Designing a minibinder against a Kibdelosporangium carrier domain

A loop glutamate, with other acidic residues around it, marks one end of this site on a carrier domain-containing protein from Kibdelosporangium sp. MJ126-NF4. A helix bearing leucine and alanines forms the other.

Target sequence: MTDAELAELLLAVGVEPPANPELFDKSFDDLGIESLAQAELASRLDDRYGVDLEEWLEPETTPNEMRRQVAEKMKASTV

Starting binder, 77 residues: SLSMEEKLEIVAYVLAHVIPKMPNNEEIYEMLFELIDELEKDEEYREKGERARVVLKGQIERRKRKAREREEKELNN

Predicted starting complex, target first:
Amino acid sequence: MTDAELAELLLAVGVEPPANPELFDKSFDDLGIESLAQAELASRLDDRYGVDLEEWLEPETTPNEMRRQVAEKMKASTV
Amino acid sequence: SLSMEEKLEIVAYVLAHVIPKMPNNEEIYEMLFELIDELEKDEEYREKGERARVVLKGQIERRKRKAREREEKELNN
């Protein structure tokens, strides 16, 4: 998942993506990503990448951690 | 006597943190659809209600898909 793809997902749930990728290390709570947007992110990740992160996303989760979990779950499914 | 903000908070919390961790439960789905219906009647909360409805329908469909996959796996064994 590229920075552009990550920014697109955040925009889709109504969160303006940070102009600076370093902000992808801020928690969902710090970025103003509320529970509804969090649930929407999990749904969109399933639709786009076929990964189930519903139980993993928390207010303390960062966009970079979410991206890492997507990569790990996709890697596990390729073997 | 719940405010619209409180109703939205309940819906959002249940979608994000409760539905993913529980088995399929039609009573909870009915409760959520009722709250979402109320949110959609309010001009200020209509958009968030619509977003919540899409998420909930997707969660229900995902559980149906997983149930079909489990049934097919059993038939192949």
């Amino acid at each position: 998942m590229t920075d552009a793809e990550l920014a697109e997902l955040l925009l889709a749930v109504g969160v303006e993506p940070p102009a600076n990728p370093e902000l992808f290390d801020k928690s969902f709570d710090d970025l103003g990503i509320e529970s509804l947007a969090q649930a929407e992110l999990a749904s969109r990740l399933d639709d786009r990448y076929g990964v189930d992160l519903e139980e993993w996303l928390e207010p303390e989760t960062t966009p970079n951690e979410m991206r890492r979990q997507v990569a790990e779950k996709m890697k596990a499914s390729t073997v | 006597s719940l405010s619209m903000e409180e109703k939205l908070e309940i819906v959002a919390y249940v979608l994000a943190h409760v539905i993913p961790k529980m088995p399929n439960n039609e009573e909870i789905y009915e409760m959520l659809f009722e709250l979402i219906d109320e949110l959609e009647k309010d001009e200020e909360y209509r958009e968030k209600g619509e977003r919540a409805r899409v998420v909930l329908k997707g969660q229900i469909e995902r559980r149906k898909r997983k149930a079909r996959e489990r049934e097919e796996k059993e038939l192949n064994n």

Every structure and every shift in binding here is calculated by a model, not measured. The binder meets the target with its first and third helices. Each round makes replacements in the reference, the best binder so far.

1. What does P20G+A52I+V55A+R62N do? Pro20 rests on target Glu54 and Glu55, Ala52 grazes Leu36, Val55 lies against Ala39 and Glu40, and Arg62 forms salt bridges with Asp46 and Glu54. Predicted binding is greatly reduced, with no reliable pose. Losing both positive charge and hydrophobic bulk may be responsible.

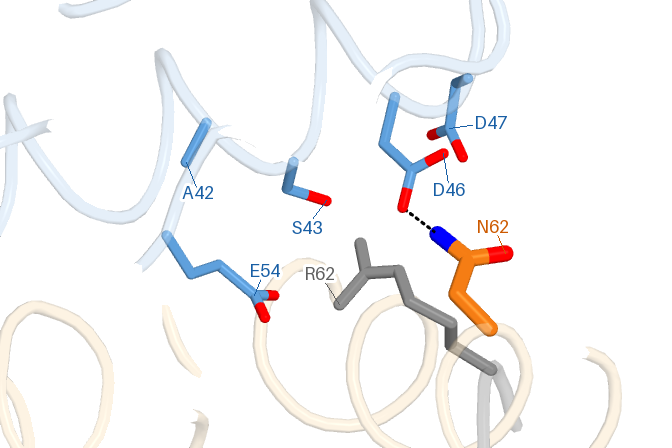
R62N near target Asp46 and Glu54, with the old side chain gray, the new one orange and target residues blue. Throughout, dashed lines are the polar contacts of just the one model drawn; a bond that most other predictions lack is treated as absent in the text.

2. How does P20H+R51N+Q59K+R65H fare? Besides Pro20, it replaces Arg51, which reaches target Val13, Leu36 and Glu40; Gln59, which brushes Glu54; and Arg65, which pairs with Asp46. The variant is predicted to bind far worse and cannot be placed confidently. Neither asparagine nor mostly neutral histidine is likely to preserve an arginine's salt bridge.

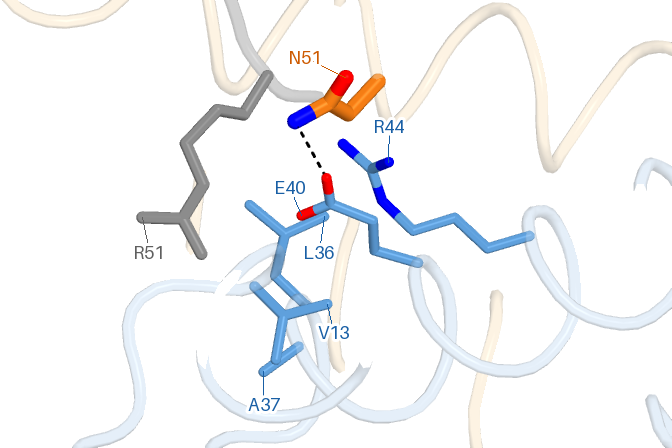
R51N near target Val13, Leu36 and Glu40.

3. What about Y13M+L15E+H17Q+A52I? His17 rests on target Pro59, while Tyr13 skims Ser35, Leu15 skims Leu36 and Ala39, and Ala52 skims Leu36. The modelled interaction gets much weaker, leaving the pose uncertain. Glu15 may be a poor neighbor for nonpolar residues on an otherwise acidic surface.

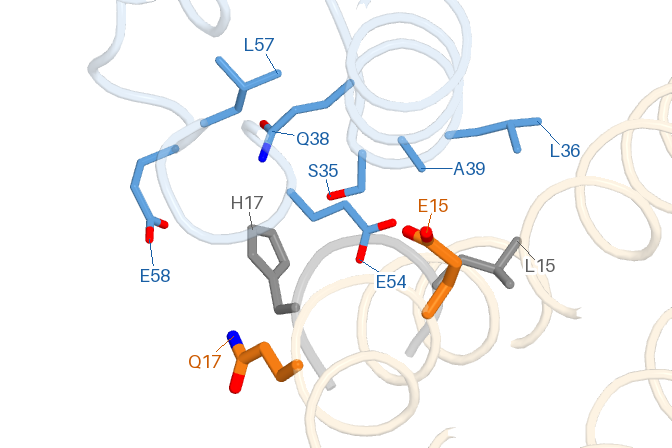
H17Q and L15E, overlaid on the reference pose, near target Leu36, Ala39 and Glu58.

4. Does A12F+K21I+R65T+K66T help? Ala12 sits against target Ser35 and Leu36; Lys21, Arg65 and Lys66 pair with Glu58, Asp46 and Asp52, respectively. The set is predicted to destabilize the complex severely, and no dependable pose emerges. It removes those charges and may also crowd position 12.

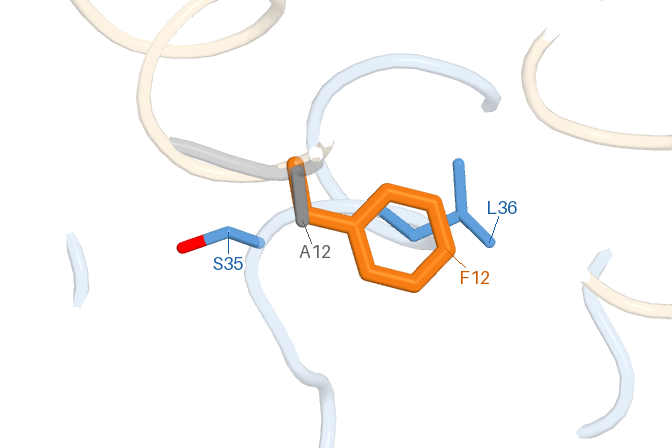
A12F, overlaid on the reference pose, beside target Ser35 and Leu36.

5. Where does A12S+P20I lead? Ala12 touches target Ser35 and Leu36, and Pro20 touches Glu54 and Glu55. Predicted binding is reduced. Ile20 keeps proline's partners, but Ser12 retains only Leu36, and binder Lys21 loses its salt bridge. A polar hydroxyl may suit the leucine less than alanine's methyl does.

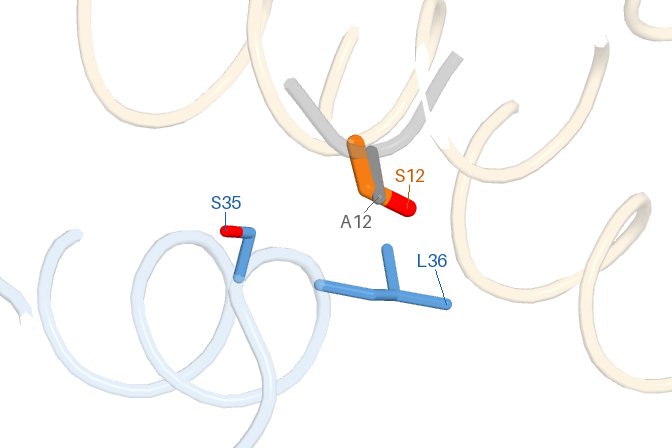
A12S beside target Ser35 and Leu36.

6. What comes of A16K+N77Q? Ala16 touches target Ser35, while Asn77, at the binder's tip, has no lasting partner. Predicted binding is improved, and this becomes the reference. Lys16 lies along target Ser35, Gln38 and Leu57 and hydrogen-bonds to the backbone of Glu54 and Leu57. Gln77 stays unengaged, so lysine's reach probably explains the gain, despite Lys21 losing its salt bridge and Lys48 and Arg51 slipping off Leu36.

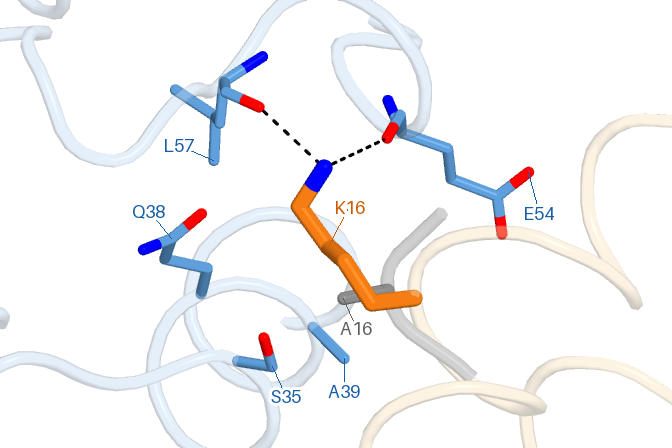
A16K among target Ser35, Gln38, Glu54 and Leu57.

7. What happens with G58K+R62K on the third helix? Gly58 has no regular contact, and Arg62 pairs with target Asp46 and Glu54. The variant is predicted to bind better and is carried forward. Lys58 forms a salt bridge with target Asp47, while Lys62 keeps arginine's partners and adds Asp52. Fuller pairing with this acidic patch is the likely reason, though either replacement could matter more.

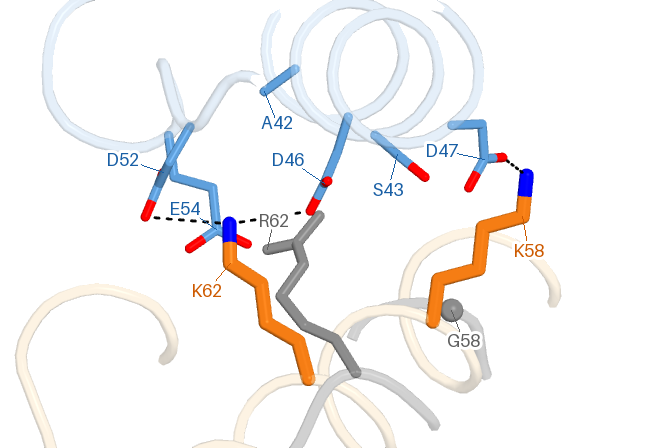
R62K and G58K facing target Asp46, Asp47, Asp52 and Glu54.

8. How does the new reference take A12K+P20A+R51E+K62Q? Ala12 contacts target Ser35 and Leu36, Pro20 contacts Glu54, Arg51 pairs with Glu40, and Lys62 bridges Asp46, Asp52 and Glu54. This is expected to be a much weaker binder, with no trustworthy pose. Glu51 probably repels target Glu40, and Gln62 offers the acids no charge.

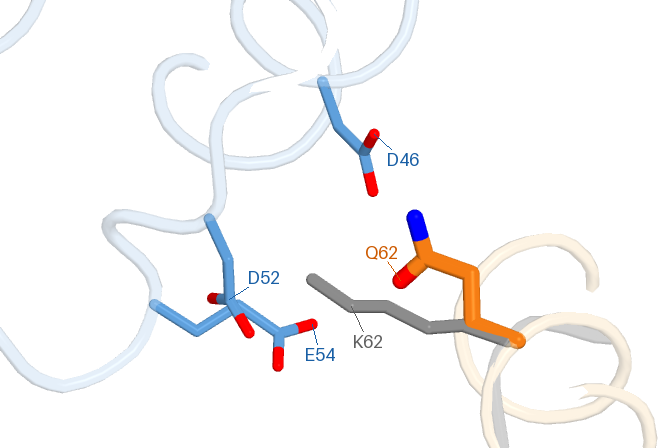
K62Q, overlaid on the reference pose, near target Asp46, Asp52 and Glu54.

9. And A12V+L15D+R51E+K62E? It again replaces Ala12 beside target Leu36 and the salt-bridging Arg51 and Lys62, along with Leu15 at the edge of Leu36 and Ala39. Predicted binding falls sharply, and the pose is unresolved. Adding carboxylates opposite an acidic surface plausibly causes repulsion.

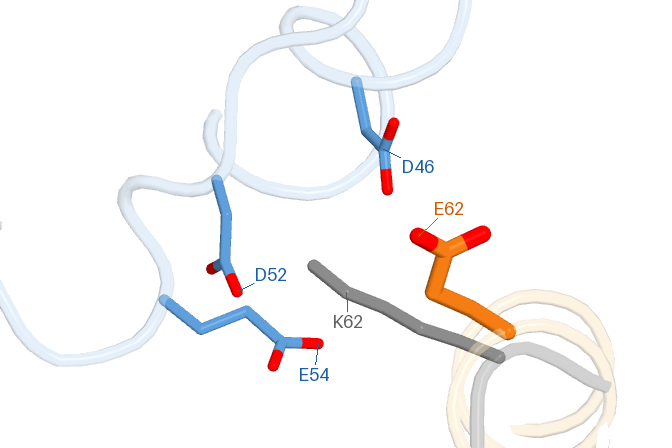
K62E, overlaid on the reference pose, near target Asp46, Asp52 and Glu54.

10. What is the effect of P20R+R65F? Pro20 leans on target Glu54, and Arg65 now lacks a steady partner. The modelled interaction gets far weaker. Arg20 forms a salt bridge with target Glu55 and Phe65 finds nothing, while Lys16 loses its bond to the Glu54 backbone and Val55 leaves Ala39. The new charge pair may come at the cost of the surrounding fit.

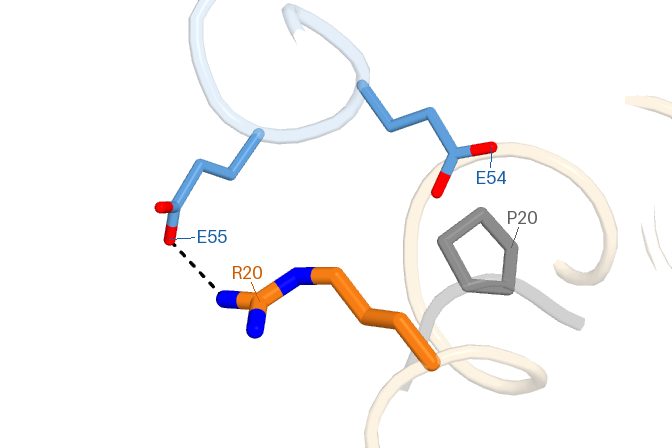
P20R beside target Glu54 and Glu55.

11. What follows from K16L+P20N? Lys16 runs along target Ser35, Gln38 and Ala39 and bonds to the backbone of Glu54 and Leu57; Pro20 touches Glu54. The pair is predicted to destabilize the complex greatly. Leu16 touches only Gln38 and Ala39, and although Asn20 hydrogen-bonds to Glu54, binder Arg63 loses a salt bridge there. Leucine's inability to donate side-chain hydrogen bonds probably contributes.

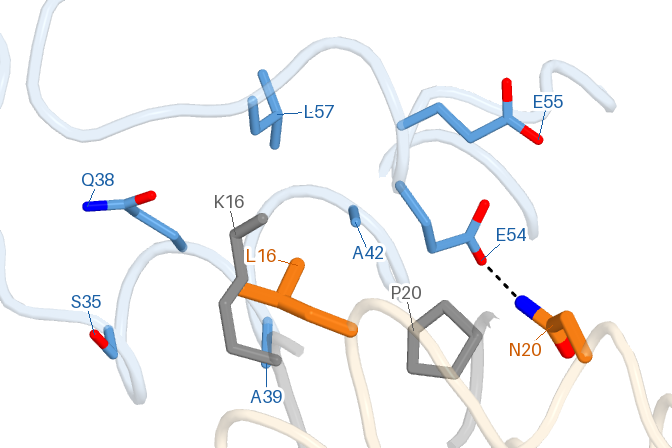
K16L and P20N near target Gln38, Ala39 and Glu54.

12. How about K16N+K62T? Lys16 holds the target loop's backbone, and Lys62 bridges Asp46, Asp52 and Glu54. Predicted binding is much reduced. Asn16 bonds to the backbone of target Ser35 and Ala39 instead, and Thr62 only grazes Asp46. Both seem too short to reach the loop.

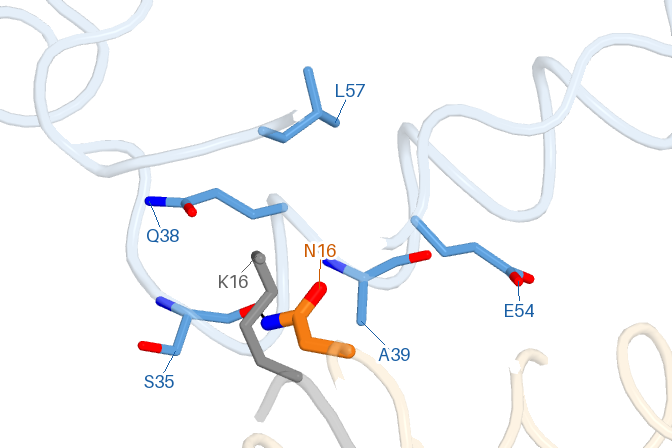
K16N near target Ser35, Ala39, Glu54 and Leu57.

13. What does K16N+P20H+K58D+K62Y bring? Lys16, Pro20 and Lys62 all meet target Glu54, and Lys58 pairs with Asp47. The design is expected to be a far weaker binder and has no convincing pose. Stripping away the lysines and setting an aspartate opposite Asp47 likely undoes the charge match.

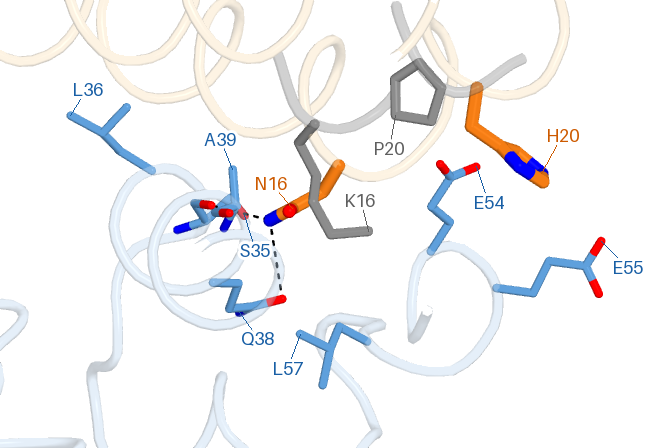
K16N and P20H, overlaid on the reference pose, near target Glu54, Glu55 and Leu57.

14. How does E5K+L8F+V14L+M31L turn out? Leu8 brushes target Leu36; Glu5, Val14 and second-helix Met31 have no consistent target contact. The modelled interaction gets stronger, making this the reference. Phe8 rests on Leu36, as Arg51 does again, though Lys48 eases away, Ala12 leaves Ser35 and Arg51 loses its bond to the Val13 backbone. The larger ring may cover the leucine better, but the other replacements, still out of contact, could help through charge or folding.

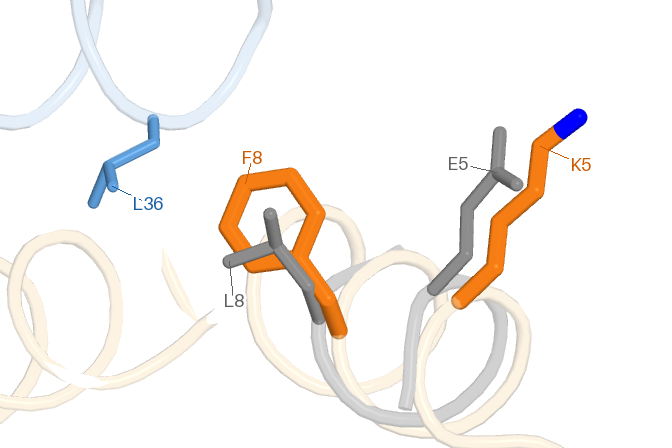
L8F and E5K, with target Leu36.

15. What results from V55H+R63L? Val55 fits against target Ala39 and Glu40, and Arg63 pairs with Glu54. The variant is predicted to bind much worse, without a credible pose. Histidine may be too bulky for valine's place, and leucine cannot form a salt bridge.

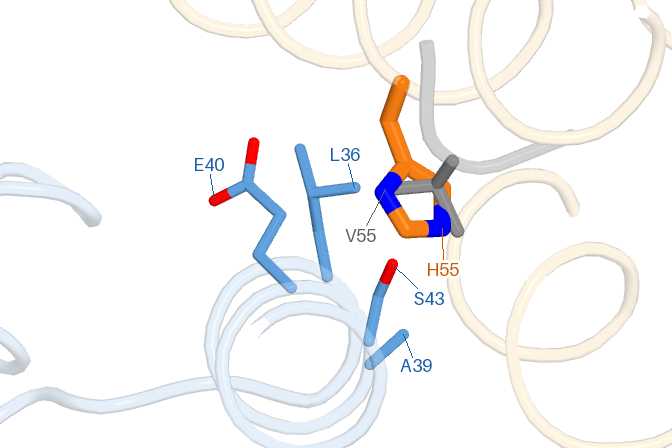
V55H near target Ala39 and Glu40.

16. And K48R+R63L? Lys48 lightly touches target Leu36, while Arg63 again gives up its place by Glu54. Predicted binding is greatly reduced. Arg48 also just skims Leu36, Leu63 has no stable partner, and Lys66 loses target Asp52, although Arg51 and Arg65 gain salt bridges with Glu34 and Asp46. Since this round and the previous one share R63L, the arginine probably matters.

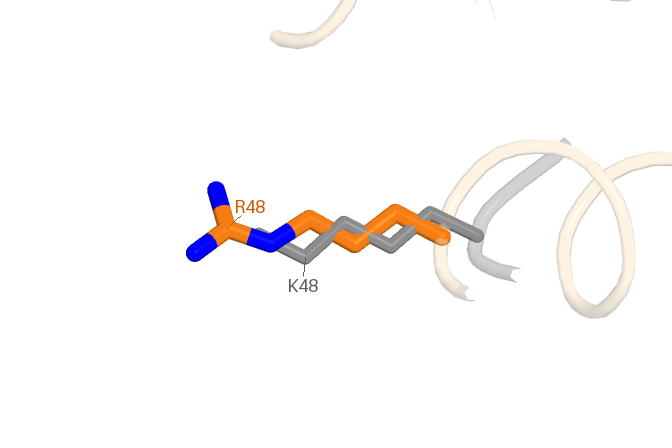
K48R, with no target residue near enough to draw.

17. What does K5E+F8L+I60Y+K62R do? Phe8 covers target Leu36, Lys62 bridges Asp46, Asp52 and Glu54, and Lys5 and Ile60 make no steady target contact. The modelled interaction gets far weaker, and the pose is indeterminate. All but I60Y restore starting residues, so the loss may reflect surrendered gains or tyrosine disturbing the fold; the contacts cannot tell us.

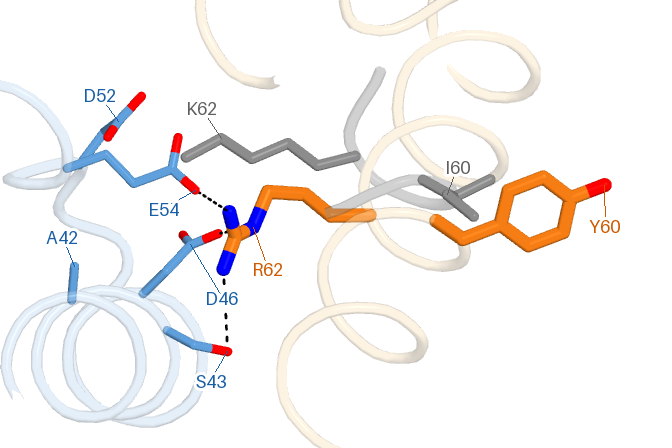
K62R and I60Y, overlaid with target Asp46, Asp52 and Glu54.

The best design comes from round 14 and carries E5K+L8F+V14L+A16K+M31L+G58K+R62K+N77Q. It is predicted to bind far better than the start, with a confidently modelled interface.

Final binder: SLSMKEKFEIVAYLLKHVIPKMPNNEEIYELLFELIDELEKDEEYREKGERARVVLKKQIEKRKRKAREREEKELNQ

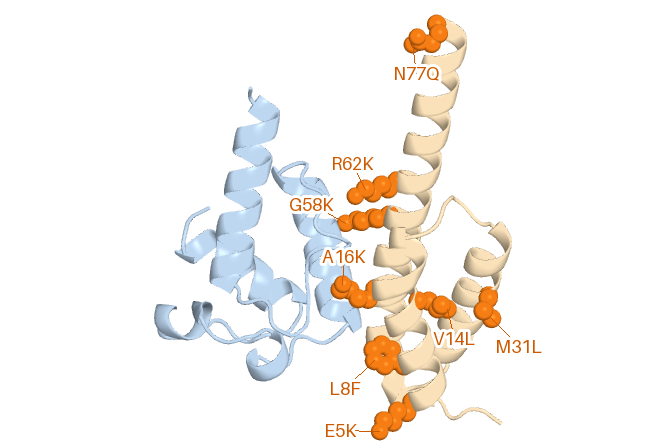
The final complex, with the target pale blue, the binder pale orange and side chains changed from the start as orange spheres.

The predictions favor long, positive side chains facing the target's acids: binder Arg51 for Glu40, Lys58 for Asp47, Lys62 for Asp46, Asp52 and Glu54, Arg63 for Glu54, and Lys66 for Asp52. They also favor Lys16, which can reach the target loop's backbone. For packing, they favor Phe8 and a small Ala12 on target Leu36, Val55 against Ala39 and Glu40, and Pro20 beside Glu54.

The predictions disfavor acids at binder positions 15, 51, 58 and 62, shorter or neutral substitutes at 16, 62 and 63, and replacing Ala12 or Pro20. Every round changes several residues, so these preferences are inferred from combinations.